Mutating a nanobody against ribosomal protein L29

The target is 50S ribosomal protein L29 from Streptomyces: MKILSLPMPSAIDSTEQDQEPTAAELNAIAAETPLIEAEVELLDVRIALMDRTPSELDKRRLRKALHRVLTARAALANRAVSGEAA

The starting nanobody, numbered sequentially rather than by an antibody scheme: QVQLVESGGGSVQAGGSLRLSCAASGSIFMILGMGWYRQAPGKQRELVAAIITAGTILYADFVKGRFTISRDNAKNTVYLQMNSLKPEDTAVYYCKALVLTIDDPDTPYSYWGQGTQVTVSS

Every structure here is computed, and every effect comes from comparing predicted interfaces, not from measurement.

Rate L32Y, A50L and G55D together: helps, hurts, or neutral? Hurts badly, by prediction. In the parent sequence, CDR1's L32 packs against target R46 and L62 and makes a backbone hydrogen bond to R46, while A50 and G55 only graze the target. Tyrosine may be too bulky for leucine's place, but the mutant has no reliable modelled placement to confirm this.

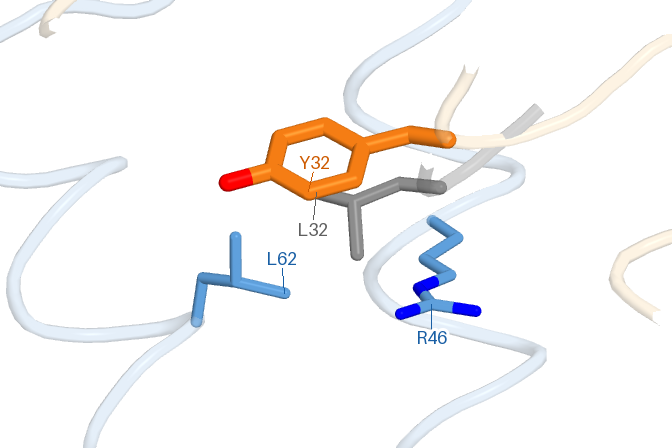
L32Y beside target R46 and L62, with the old side chain gray, the new one orange and target residues blue. The close-ups each come from a single predicted structure, whose polar contacts are dashed; only those that persist from model to model count as bonds in the text.

Is binding impaired by L32F, G55A and P108R? Yes, severely, the model predicts. CDR3's P108 nestles among target L49, P54, K59 and L62. Arginine would bring length and positive charge to this largely nonpolar patch, while phenylalanine enlarges position 32. Either could explain why no convincing complex emerges.

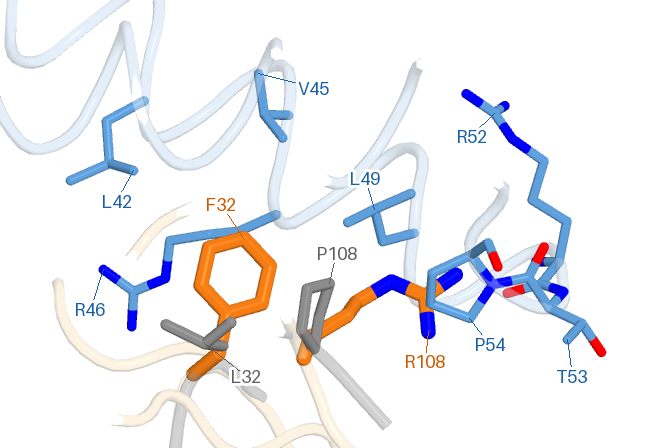
P108R and L32F near target R46, L49 and P54.

Can I order G35V, D106E and S110M without worrying about losing binding? No, predicted binding drops sharply. CDR3's D106 forms a salt bridge with target R63, and glutamate keeps that charge. G35 lies by target M50, and S110 by target R52 and P54, so larger side chains there might crowd the interface.

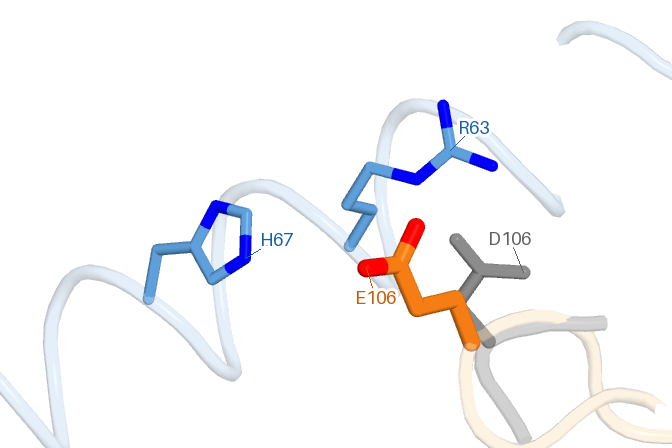
D106E with target R63 and H67.

Do G33D, K96R and L100G help, hurt, or change nothing? They are predicted to hurt greatly. CDR3's K96 rests against target M50 and hydrogen-bonds to its backbone, an arrangement that arginine's broader tip may not reproduce. G33D also puts a charge near that methionine, and L100G removes a side chain skimming target L62 and L66.

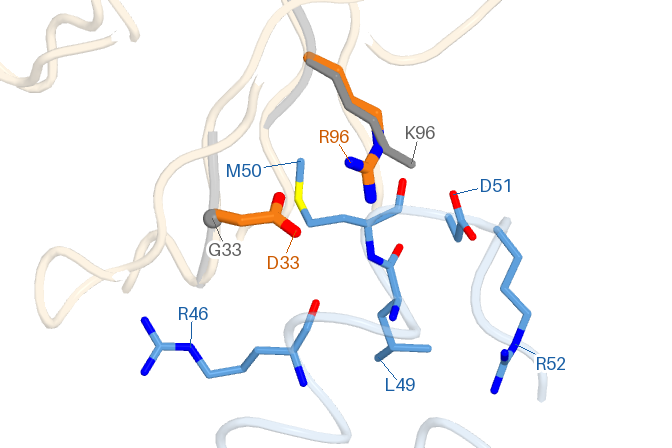
K96R and G33D around target L49, M50 and D51.

Do L32Y, G55T and L98Y impair binding? Yes, the computed loss is large. CDR3's L98 meets target L49, so two leucines making nonpolar contacts become aromatic at once. The rings may not fit, although the complex is too uncertain to show it.

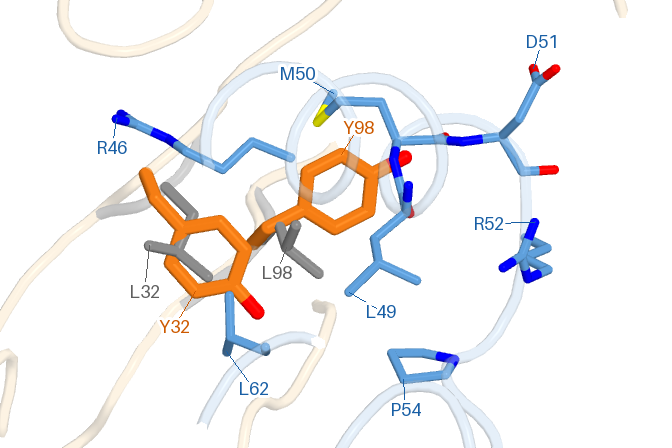
L32Y and L98Y near target R46, L49 and L62.

Are I31T, A50N and L98F safe to order? No, binding is expected to fall steeply. A ring again replaces the leucine against target L49, while the light contacts of I31 with target R46 and A50 with target M50 pass to polar residues. Both crowding and misplaced polarity are plausible causes.

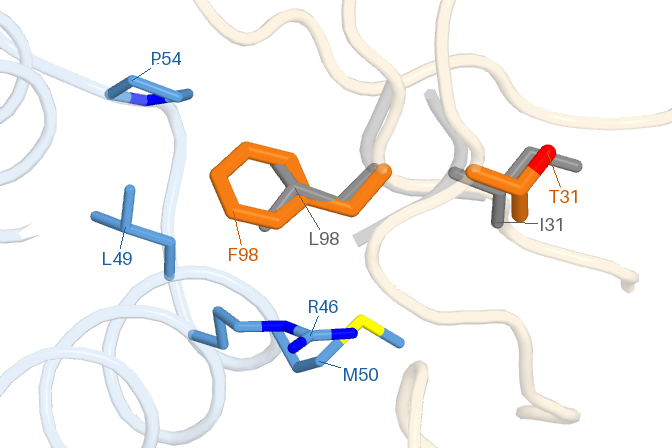
L98F and I31T near target R46, L49 and M50.

Rate M34L, T53Q and T107Y: helpful, harmful, or neutral? Very harmful, in the model. CDR3's T107 leans on target K59, and tyrosine needs much more room. M34 only brushes target M50, as T53 does target L43 and R46. These contacts do not single out a cause.

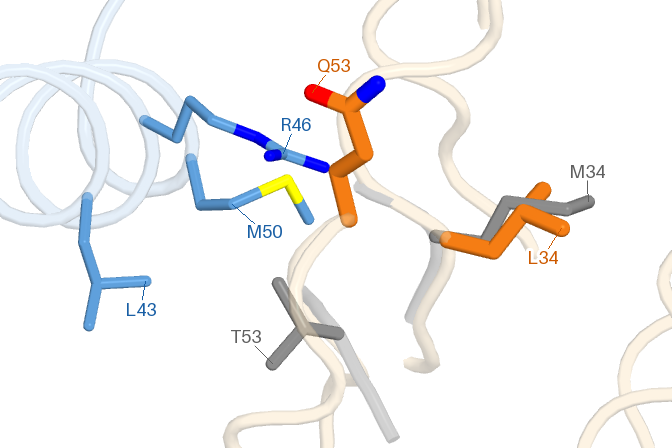
T53Q and M34L beside target L43, R46 and M50.

Is binding impaired by M30R, L58F and D106E? Not at all; it is predicted to improve, and this mutant becomes the parent sequence. E106 gives up the salt bridge to target R63 but still packs there, and its longer side chain reaches target L66 and H67, hydrogen-bonding to the histidine. In CDR2, F58 meets target I47, where leucine met target I3. Binder K96 gains a hydrogen bond to the backbone of target R52, while binder I52 loses contact with target L43.

The added contacts may outweigh placing R30's positive charge near target R46, though no mutation is tested alone. D106E's presence here suggests that G35V or S110M caused the earlier drop.

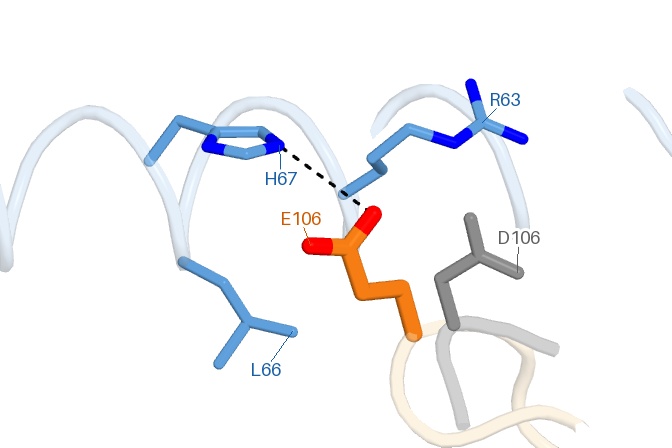
D106E alongside target R63, L66 and H67.

Can I order I31R, L32I and S110T without risking binding? No, a major loss is predicted. Isoleucine matches leucine's size but branches nearer the backbone, which may spoil the fit against target R46 and L62. R31 would add another positive charge near target R46, while S110T alters only a marginal contact.

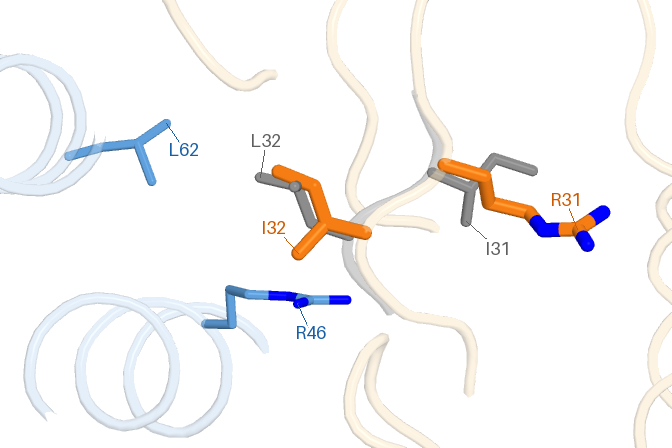
L32I and I31R by target R46 and L62.

Do I52L, F58G and P108Q help, hurt, or leave things level? They hurt, and the predicted effect is large. CDR2's I52 covers target R46, I47 and M50, with a backbone hydrogen bond to R46. The mutant reshapes that side chain, removes the ring against target I47 and makes position 108 polar, so several nonpolar contacts may suffer together.

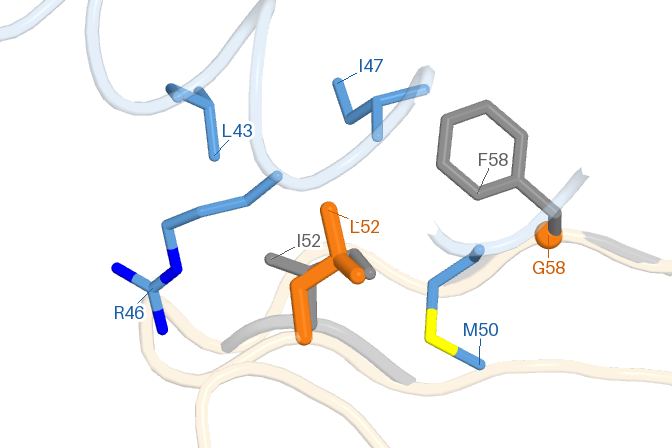
I52L and F58G with target L43, R46, I47 and M50.

Is binding weakened by F58W, P105W and P108I? Yes, drastically, according to the prediction. F58W enlarges the ring at target I47, and P105W adds bulk near target L66. Isoleucine keeps position 108 nonpolar, but losing two prolines may loosen the CDR3 shape that fits target L49 and P54.

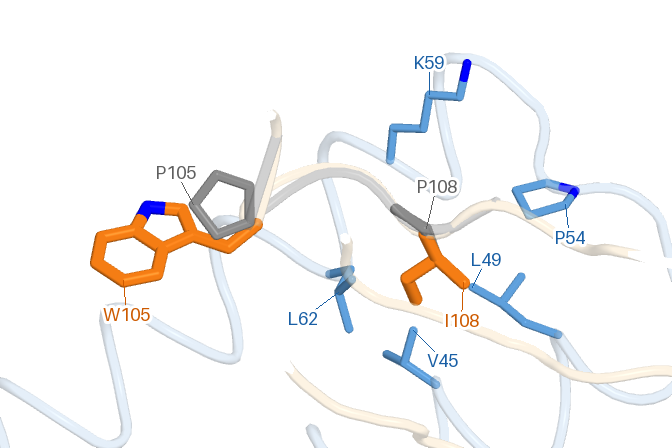
P108I and P105W near target L49, P54, K59 and L62.

Can I order I31F, L32I and Y109W and expect binding to hold? No, modelled binding falls a long way. I31 and Y109 have only glancing contacts, with target R46 and K59 respectively, and both grow. L32 is the only close contact altered, making it a suspect again without proving its role.

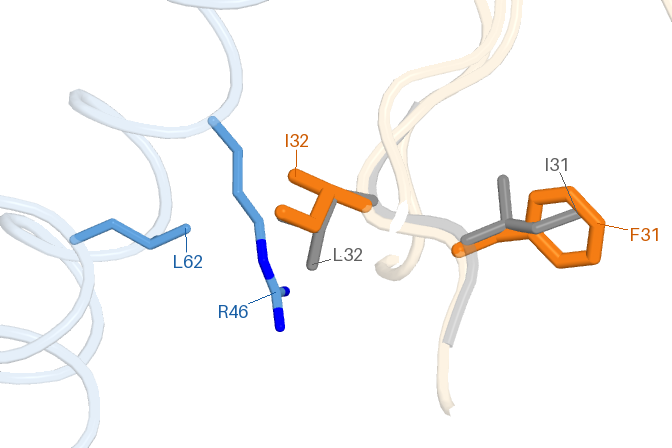
L32I and I31F next to target R46 and L62.

Rate R30K, I31W and P108W: better, worse, or the same? Far worse, as computed. Lysine keeps the positive charge near target R46, and tryptophan adds bulk beside it. The other tryptophan replaces the compact proline between target L49, P54, K59 and L62. Every substitution at 108 has accompanied a large loss, suggesting that proline's shape matters.

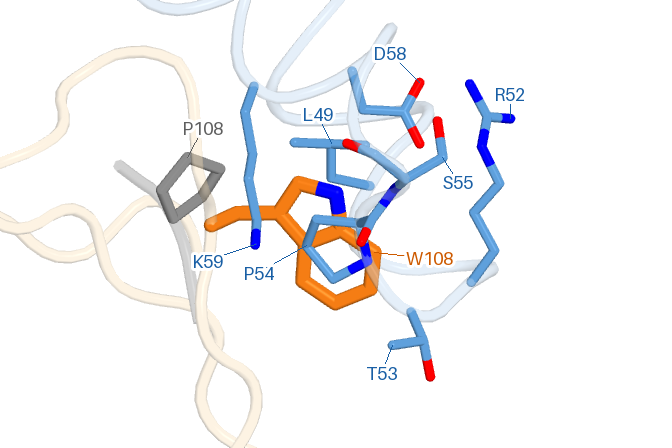
P108W among target L49, R52, P54 and K59.

Is binding impaired by I31R, G35N and L100F? Yes, heavily, in the prediction. All three original residues sit at the fringe of contact: I31 by target R46, G35 by target M50, and L100 by target L62 and L66. Charge repulsion or lack of room could be responsible, but such faint contacts cannot settle it.

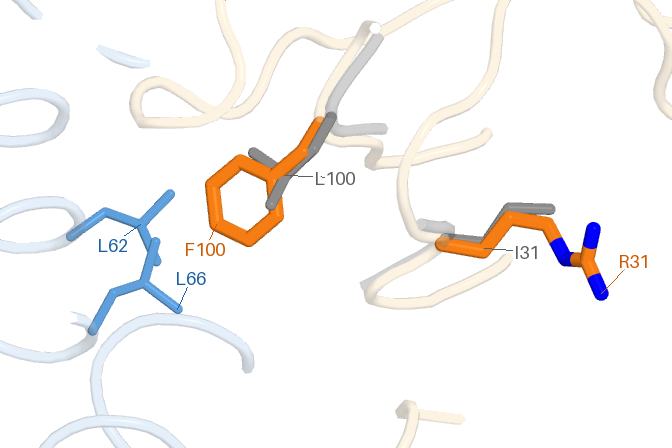
L100F and I31R, with target L62 and L66.

Can I order T56V, F58W and L98V without worrying about losing binding? Yes, predicted binding improves, and this mutant is the new parent sequence. Valine swaps the hydroxyl of CDR2's T56 for a methyl and contacts target L43 as well as I47, plausibly suiting that greasy surface. V98 touches target M50 in addition to L49, whereas W58 holds no consistent contact. Binder A50 picks up target M50 as binder I52 loses it, and E106 forms a salt bridge with target R63. The gain belongs to the three mutations jointly.

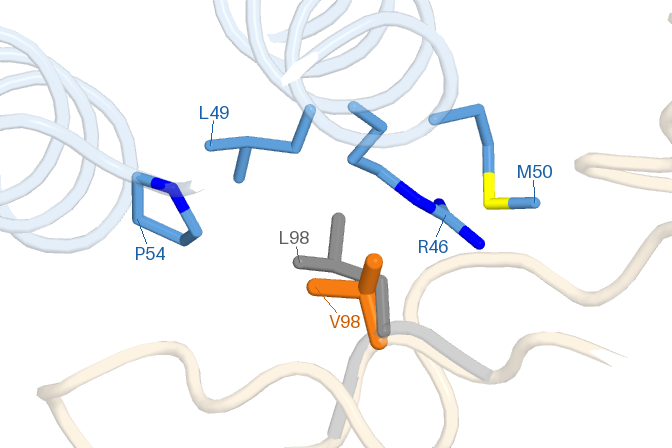
L98V near target R46, L49, M50 and P54.

Do G55D, W58I and V98L help, hurt, or make no difference? They are predicted to help, and all three are kept. Position 55 has no stable target contact before or after, I58 just grazes target I47, and the restored L98 keeps target L49 but lets go of target M50. These contacts do not explain the gain. It may arise indirectly, since binder I52 takes target M50 back from binder A50, and E106 packs against target H67 again.

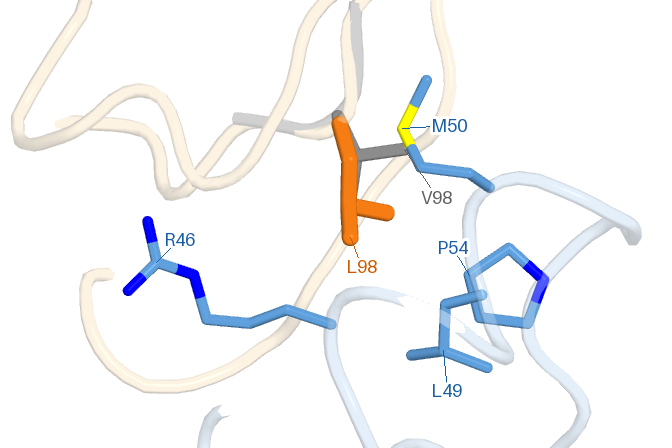
V98L near target R46, L49, M50 and P54.

This last mutant is the best overall, carrying M30R, G55D, T56V, L58I and D106E. It is predicted to bind far better than the start, with moderate confidence in the modelled interface.

Its sequence: QVQLVESGGGSVQAGGSLRLSCAASGSIFRILGMGWYRQAPGKQRELVAAIITADVIIYADFVKGRFTISRDNAKNTVYLQMNSLKPEDTAVYYCKALVLTIDDPETPYSYWGQGTQVTVSS

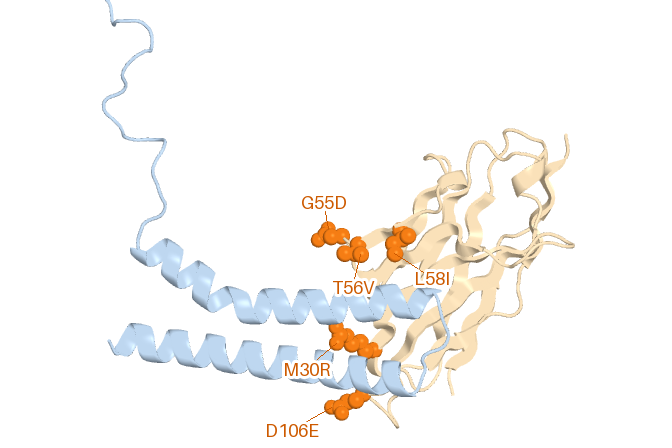
The final complex, with the target pale blue, the binder pale orange and side chains that differ from the start as orange spheres.

The predictions favor a binder that covers the target's helical L43, I47, L49, M50 and L62 with modest nonpolar side chains: leucine at 32, isoleucine at 52, valine at 56, leucine or valine at 98, and proline at 108, which also meets the loop residue P54. Binder Y37 and K96 supply hydrogen bonds to the target backbone around M50, the backbone bonds of binder L32 and I52 engage target R46, and T107 rests on target K59. At binder position 106, the best designs use glutamate, long enough to reach target R63, L66 and H67. Position 58 accepts several hydrophobic residues.

The predictions argue against replacing binder L32, P108 or I31, putting an aromatic ring at 98, or enlarging G33, G35 or A50 beside target M50. Because mutations always came in threes, these cautions are inferences from combinations.